# Mutating a nanobody against chorismate mutase

The target is chorismate mutase from Spirochaetota, possibly a single domain of it.

Target sequence: MMVYAVRGAIQIGSNTREAVTDSATELIKRILKINHLTENSIISIVFSVTKDITAYNPAAAIRLNGFDKVPLFCVQEAYMEAQMPLIIRVLITYNSKENINPVPVYLNGAEKLRPDLFR

Starting nanobody (both chains are numbered sequentially, with no antibody scheme): QVQLVESGGGLVQAGGSLRLSCAASGFISDDARMRWYRQAPGKEREWVAAIWRDDGSAYYADSVKGRFTISRDNAKNTVYLQMNSLKPEDTAVYYCNVREYGGYGGYDAYWGQGTQVTVSA

Backbone model:
């Protein structure tokens, strides 16, 4: 067993509880599916939100969707000029027996955060 | 190599409907996400809708929710965009897109040529 980490992000459409919940759920589900992860392998999930996301905590949203035994944490992303608005970022730390490079997942405009990955 | 070809654009009156198609040739992975974007003159390209090939989960930009429906037919390797209750602000070139992960090289994007949609008042 070795420890790995995978990153992802999603841009949400508006600052609402519904948009946060739907977007965080989509992002987590796809990171797990693409990286072939189960909840049992997850050590922790850390979210960050840009300062314009105030309506709901993505960690709370995920807890209600079956991640009630996974350590969840959410921080506010430090503000930077020219920062993209309405971004939820995530870092998932997990155990795996396989030495496979993690596949990062960036959705709904968040691809612009990683021009090195999105050609 | 994936090639994408859009069709079904045209001129329509406000309140009308159009159905766009995006036919893909080449291999696309089952967990790929196929997307529609649009670009109006003088504006940045914006995301419109997306669908995951594996389970058909569909997602929409707020500006089109309730009016547009994305669907797929994996047997034909084709994605559709049903556009109802069209507004003049929906006027744009519509592009189909897929991204495939290539390992250390990141994601490779494949784009169609686009199809023009014009909505008259």
């Amino acid at each position: 067993m070795m420890v790995y980490a995978v990153r992802g992000a999603i841009q949400i459409g508006s600052n609402t509880r519904e948009a946060v919940t739907d977007s965080a759920t989509e992002l987590i589900k796809r990171i797990l599916k693409i990286n072939h992860l189960t909840e049992n392998s997850i050590i922790s999930i850390v979210f960050s939100v840009t300062k314009d996301i105030t309506a709901y905590n993505p960690a709370a949203a995920i807890r209600l969707n079956g991640f009630d035994k996974v350590p969840l944490f959410c921080v506010q992303e430090a503000y930077m000029e020219a920062q993209m608005p309405l971004i939820i970022r995530v870092l998932i730390t997990y155990n795996s027996k396989e030495n496979i490079n993690p596949v990062p997942v960036y959705l709904n405009g968040a691809e612009k955060l990683r021009p090195d990955l999105f050609r | 190599q994936v090639q994408l070809v859009e069709s079904g654009g045209g001129l329509v009156q406000a309140g009308g409907s159009l159905r766009l198609s995006c036919a893909a040739s080449g291999f696309i992975s089952d967990d790929a996400r196929m997307r529609w974007y649009r670009q109006a003159p003088g504006k940045e390209r914006e995301w419109v809708a997306a669908i995951w090939r594996d389970d058909g989960s569909a997602y929409y930009a707020d500006s089109v929710k309730g009016r547009f429906t994305i669907s797929r037919d994996n047997a034909k390797n084709t994605v559709y965009l049903q556009m109802n209750s069209l507004k003049p602000e929906d006027t744009a070139v519509y592009y189909c897109n897929v991204r495939e992960y290539g390992g250390y090289g990141g994601y490779d994007a494949y784009w169609g040529q686009g199809t023009q949609v014009t909505v008259s008042a």

All structures and effects described here come from computation, and none was measured by experiment.

## The binder's CDR3 loop

Were the binder to carry Tyr101Asn and Tyr107Glu, how would it fare against the starting design, our reference? Likely worse, and no reliable pose is predicted. In the reference, binder Tyr101 rests against target Val103 and Pro104. Binder Tyr107 lies against target Phe118 and hydrogen-bonds to the backbone of Pro104, Leu117 and Arg119. Two smaller, polar side chains probably suit this greasy surface poorly, though their effects cannot be separated.

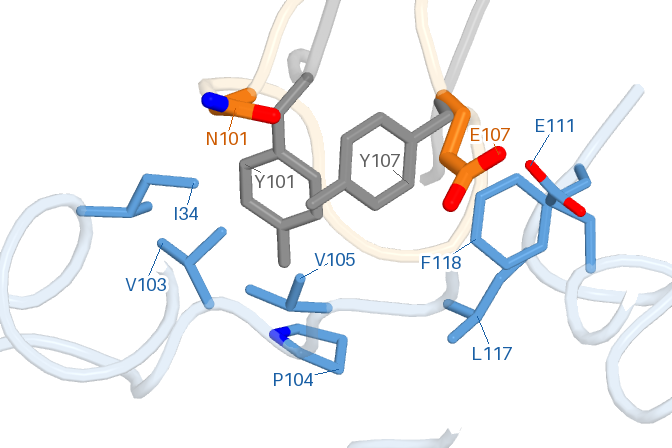
Tyr101Asn and Tyr107Glu laid onto the reference pose near target Val103, Pro104 and Phe118, with old side chains gray, new ones orange and target residues blue. Each close-up shows one of several predicted models, with close polar atoms joined by dashes; a bond that most other predictions lack is treated as absent in the text.

Do Gly102Lys and Tyr107Thr undermine what the reference does well? No, they are predicted to improve on it greatly, and this variant becomes the reference. Binder Thr107 gives up the ring's contacts but keeps the backbone hydrogen bonds to target Leu117 and Arg119. Binder Lys102 only grazes target Val103, where glycine made no steady contact.

Elsewhere, binder Asp31 and Arg99 gain salt bridges to target Lys33 and Glu111, respectively, and binder Ser57 hydrogen-bonds to target Arg30. Binder Tyr101 leaves target Val103 and now sits against Ile34, Val105, Leu107 and Phe118, hydrogen-bonding to the backbone of Tyr106. The pair may let the loop settle more snugly, but neither mutation can take sole credit.

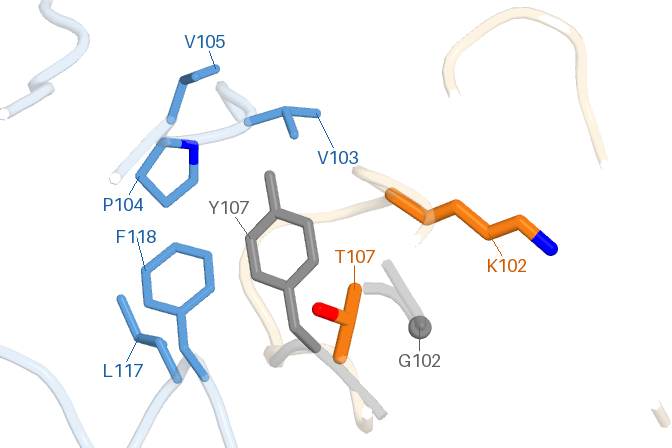
Gly102Lys and Tyr107Thr near target Val103, Leu117 and Phe118.

## CDR3 and its neighbouring loops

If Tyr101Phe and Ala109Arg were adopted, would they be worth keeping? No, predicted binding declines sharply, and the model cannot place the binder reliably. Phenylalanine keeps the ring at binder position 101 but lacks the hydroxyl, the likely partner of the target's Tyr106 backbone. Binder Ala109 only brushed target Arg119, and an arginine here brings like charges together. Either could contribute.

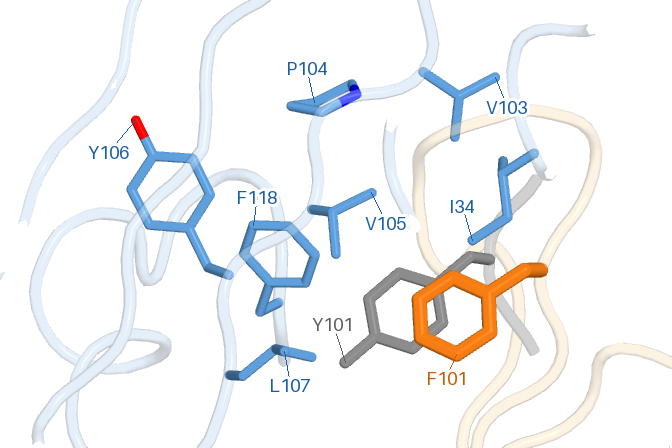
Tyr101Phe laid onto the reference pose among target Ile34, Val105, Tyr106 and Leu107.

Does Ala32Ser with Tyr101Phe improve binding, or is it a liability? It is a large predicted liability, with no dependable pose. Binder Ala32 has no steady target contact, so suspicion falls on the missing hydroxyl at 101, although serine could disturb CDR1 itself.

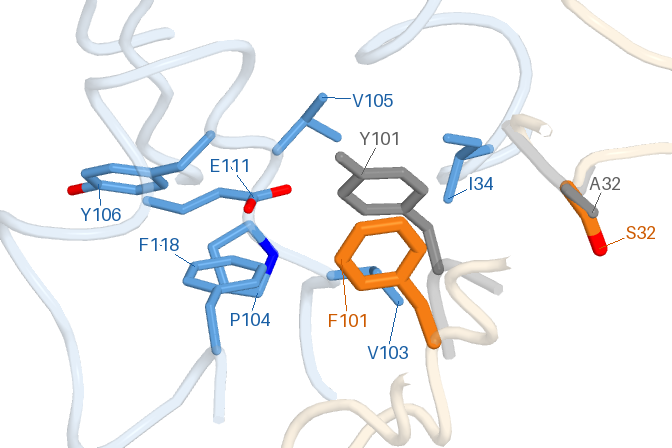
Ala32Ser and Tyr101Phe laid onto the reference pose, with target Ile34, Val105 and Tyr106.

Is binding enhanced by the Tyr104Pro and Ala109Arg variant? No, it is predicted to be greatly diminished. Binder Tyr104 lay against target Pro102 and Pro104, whereas proline touches Asn101 instead. Binder Arg109 does contact target Arg119 and hydrogen-bonds to its backbone. However, binder Thr107 loses both backbone hydrogen bonds, and binder Tyr101 loses target Phe118. Proline's rigidity or arginine's bulk may pull the loop out of register, costing more than the new bond repays.

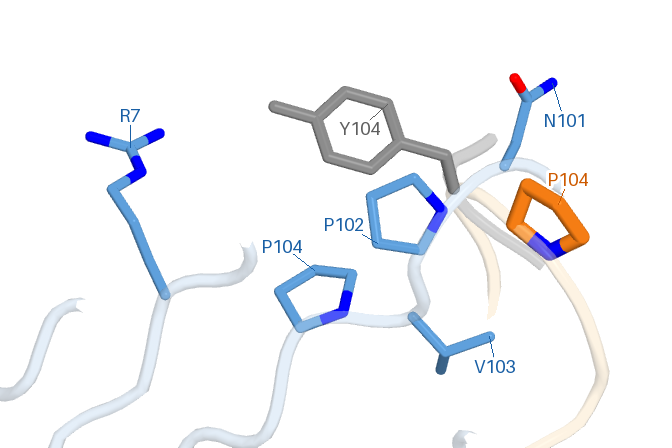
Tyr104Pro beside target Asn101, Pro102 and Pro104.

With Arg53Ser and Tyr101Phe, is binding tightened or loosened? Much loosened, by the look of the prediction, which yields no trustworthy pose. Binder Arg53 makes no steady target contact, so the only direct interaction evidently removed is the hydrogen bond from position 101. An indirect effect on CDR2 remains possible.

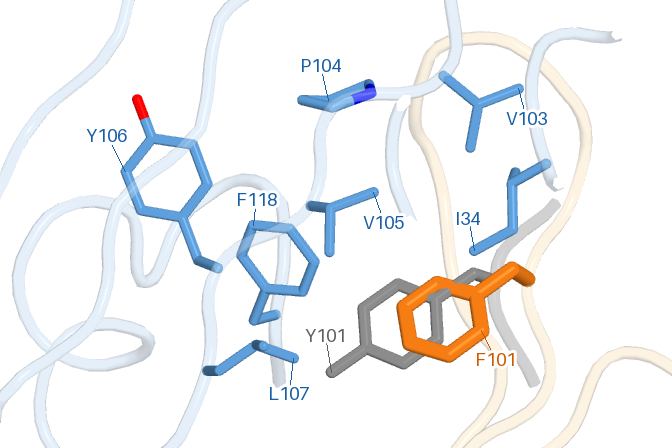
Tyr101Phe laid onto the reference pose near target Val105, Tyr106 and Phe118.

Were the binder to carry Glu100Gln and Tyr101Phe, how would it fare? Likely far worse than the reference, again without a credible modelled pose. Binder Glu100 has no lasting target contact, and glutamine removes its charge while keeping its shape. The same result with such different partner mutations points to Tyr101Phe, though it is never tested alone. Burying a target backbone group without its hydrogen-bond partner would plausibly be costly.

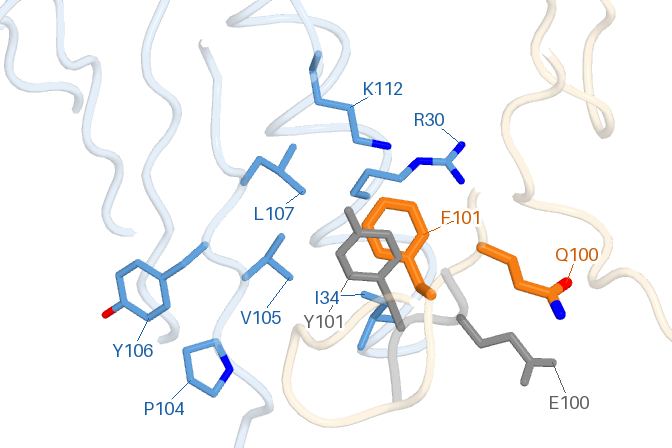
Glu100Gln and Tyr101Phe, with target Arg30, Ile34, Tyr106 and Lys112.

Do Arg33Ala and Tyr101Phe undermine the reference? Yes, severely in the prediction, and no convincing pose emerges. Binder Arg33 forms a salt bridge with target Glu26, lies against Leu107 and hydrogen-bonds to Asn108. Alanine has neither the charge nor the reach for this. With Tyr101Phe also present, however, the arginine's own worth stays unknown.

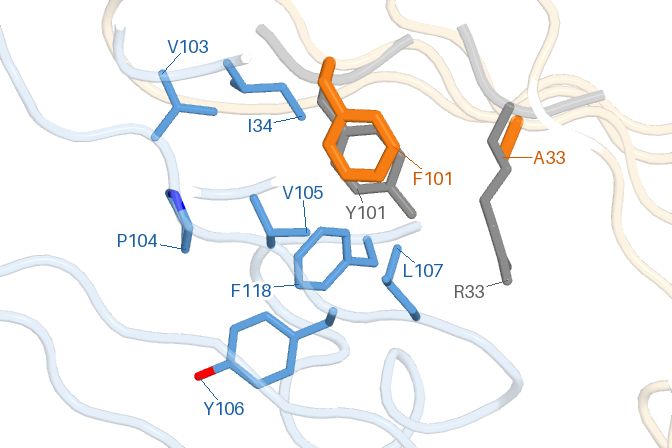
Arg33Ala and Tyr101Phe, with target Ile34, Tyr106 and Leu107.

If Tyr59Phe and Tyr101Leu were adopted, would they be worth keeping? No, predicted binding declines, and the binder docks differently. Binder position 59 moves from target Glu26 to Thr25 and Asn65. Binder Leu101 meets target Arg30 instead of the hydrophobic patch around Val105. Greasiness alone seems insufficient at 101, although position 59 also loses a hydroxyl and may share the blame.

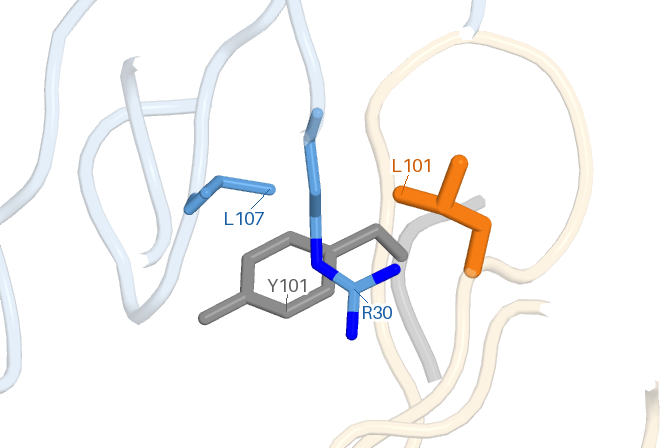
Tyr101Leu near target Arg30 and Leu107, with the old binder laid onto the new pose.

## CDR2 at the target helix, alongside CDR3

Does Trp52Ala with Gly106Leu improve binding, or is it a liability? It is a severe predicted liability, leaving the pose unresolved. Binder Trp52 hydrogen-bonds to target Glu26 and covers Arg30, Ile34 and Leu107, a surface alanine cannot span. Binder Gly106 skims target Leu117 and Arg119, where leucine might crowd the interface or restrict the loop.

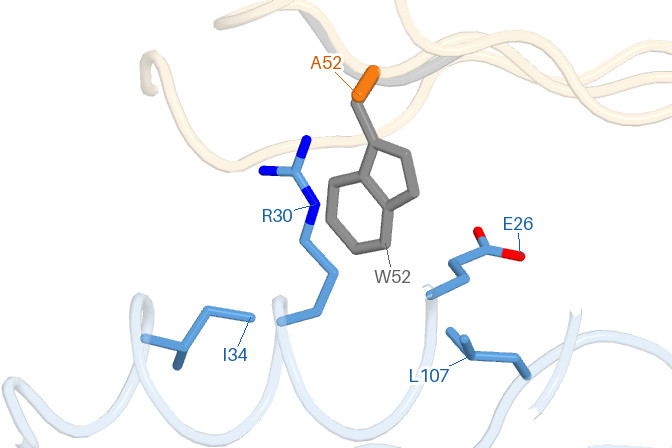
Trp52Ala laid onto the reference pose, facing target Glu26, Arg30, Ile34 and Leu107.

Is binding enhanced by the Asp54Leu and Tyr101Trp variant? No, it is predicted to fall steeply, with no reliable placement. Binder Asp54 forms salt bridges with target Arg30 and Lys33, which leucine cannot make. Tryptophan at binder position 101 is bulkier than tyrosine and holds its hydrogen-bond donor elsewhere, so it may fit poorly too.

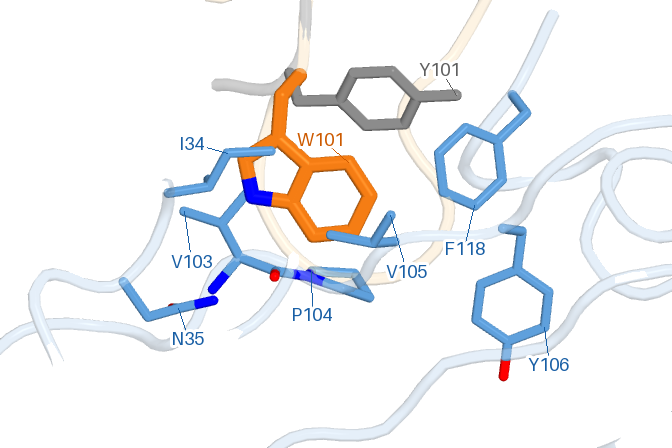
Tyr101Trp laid onto the reference pose near target Ile34, Val105 and Tyr106.

With Trp52Tyr and Thr107Trp, is binding tightened or loosened? Greatly loosened, the model suggests, and the pose is uncertain. Tyrosine keeps binder position 52 aromatic but may not both reach target Glu26 and cover Ile34 and Leu107. Tryptophan at binder position 107 could disturb the backbone pairing with target Leu117 and Arg119. The two effects are entangled.

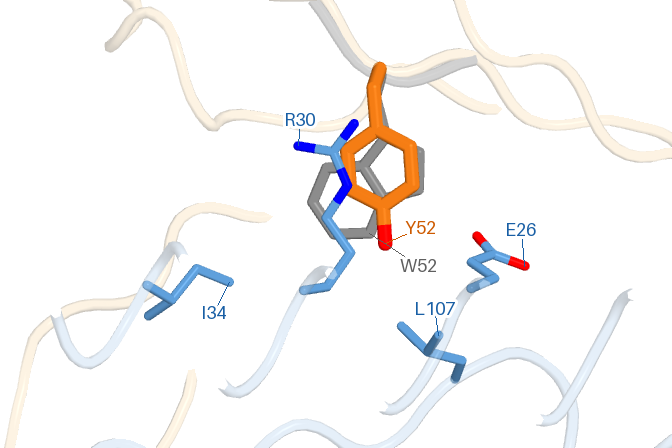
Trp52Tyr laid onto the reference pose beside target Glu26, Arg30, Ile34 and Leu107.

## Around the target's C-terminal end and helix

Were the binder to carry Arg35Ser and Gly105Pro, how would it fare? Likely better in predicted binding, and this variant becomes the reference. Binder Ser35 makes no steady contact, giving up arginine's salt bridge with target Glu111. Binder Pro105 lightly touches target Pro104 and Leu117, where glycine brushed Arg119.

Elsewhere, binder Trp47 gains a hydrogen bond to target Asn108, binder Lys65 a salt bridge to target Asp22, and binder Tyr104 a contact with target Asn101. Binder Asp31 loses target Lys33 and Ile34, and binder Tyr101 loses target Phe118. These trades do not clearly explain the gain. Proline may steady the loop, while binder Arg99, which also pairs with target Glu111, may make Arg35 dispensable.

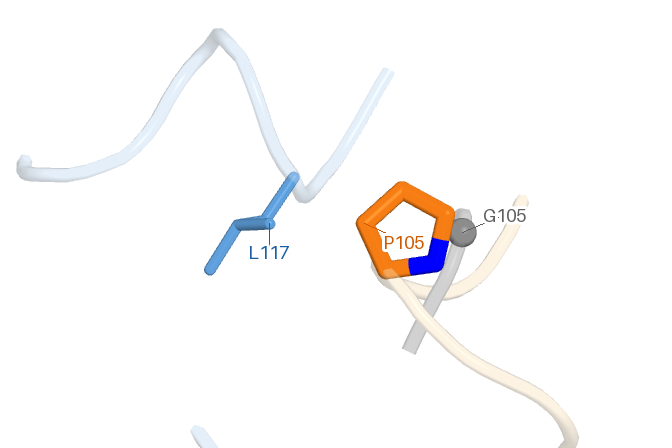
Gly105Pro beside target Leu117.

Do Asp54Asn and Pro105Lys undermine the reference? Yes, predicted binding drops heavily, and no firm pose is found. Asparagine matches binder Asp54 in size but lacks the charge that pairs with target Arg30 and Lys33. Lysine at binder position 105 replaces a rigid ring near target Pro104 and Leu117 with a flexible, charged chain. Either could be responsible.

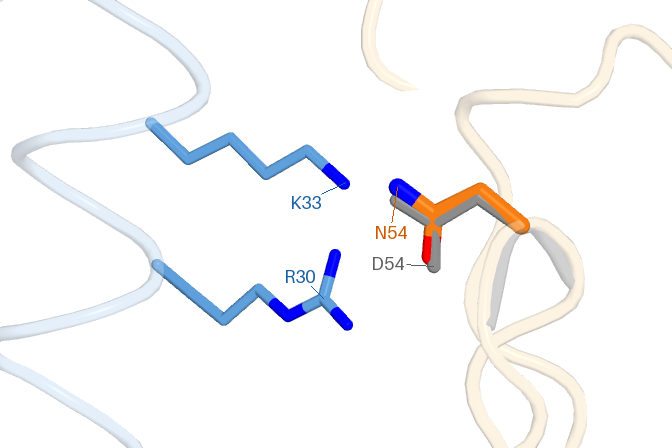
Asp54Asn laid onto the reference pose, facing target Arg30 and Lys33.

If Pro105Trp and Thr107Trp were adopted, would they be worth keeping? No, modelled binding declines greatly, and the pose shifts. Binder Trp105 merely grazes target Leu117. Binder Trp107 keeps threonine's contact with target Phe118 and adds Val103, but loses the backbone hydrogen bonds to Leu117 and Arg119. Binder Tyr104 also leaves target Asn101. The added bulk seems to displace the loop.

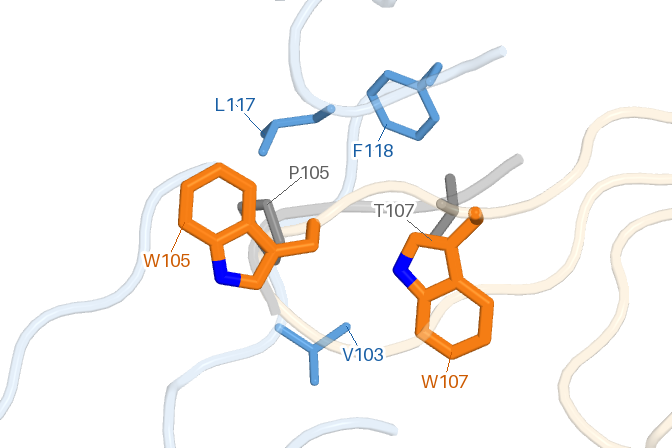
Pro105Trp and Thr107Trp near target Val103, Leu117 and Phe118.

Does Asp54Glu with Tyr101Thr improve binding, or is it a liability? It is a large predicted liability. Binder Glu54 preserves both salt bridges to target Arg30 and Lys33. Binder Thr101 retains only target Ile34, losing Val105, Leu107 and the hydrogen bond to Tyr106. Binder Trp52 also loses target Ile34. Binder Asp62 gains a hydrogen bond to target Thr16 but approaches the like-charged Glu18, which binder Lys65 now touches. Threonine's short reach is the likelier cause, suggesting that a hydroxyl helps only if it is held in the right place.

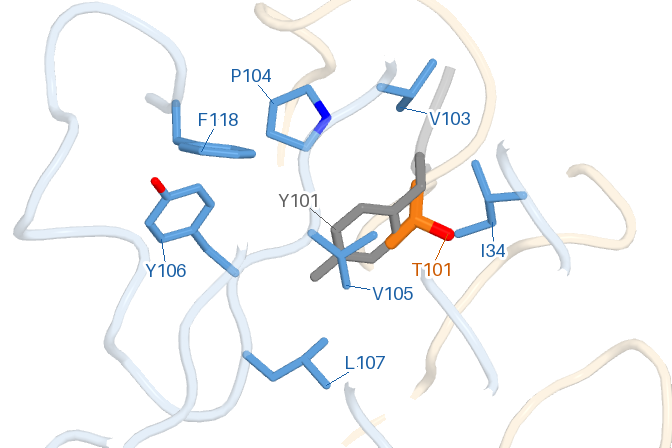
Tyr101Thr among target Ile34, Val105, Tyr106 and Leu107.

## What the target wants from a binder

The best design carries Arg35Ser, Gly102Lys, Gly105Pro and Tyr107Thr. It is predicted to bind far better than the starting nanobody, with a confidently modelled interface.

Final sequence: QVQLVESGGGLVQAGGSLRLSCAASGFISDDARMSWYRQAPGKEREWVAAIWRDDGSAYYADSVKGRFTISRDNAKNTVYLQMNSLKPEDTAVYYCNVREYKGYPGTDAYWGQGTQVTVSA

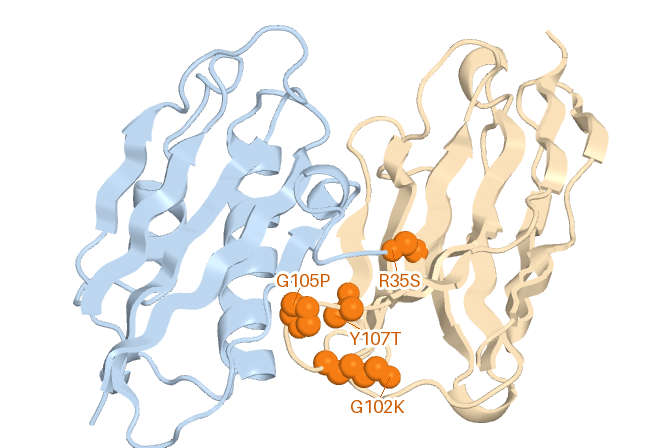
The whole final complex, with the target pale blue, the binder pale orange and side chains that differ from the start as orange spheres.

Every variant changes two residues, so preferences at single positions are inferences. The predictions most consistently favor tyrosine at binder position 101, where it covers target Ile34, Val105 and Leu107 and hydrogen-bonds to the Tyr106 backbone. Every variant replacing it fares worse.

At the target helix, they favor binder Trp52 across Glu26, Arg30 and Ile34, and a negative charge at binder position 54 facing Arg30 and Lys33. The best design also pairs binder Asp55 with target Arg30, and binder Arg33, Lys65 and Arg99 with the target's acidic Glu26, Glu18/Asp22 and Glu111, respectively. Binder Tyr37 and Trp47 lie against target Asn108.

Near the target's C-terminus, the predictions favor compact residues, with binder Pro105, Thr107 and Ala109 in a loop whose backbone pairs with target Leu117 and Arg119. They disfavor variants that put tryptophan or arginine at these positions, shrink Trp52, neutralize Asp54, or trade backbone hydrogen bonds for extra side-chain contact.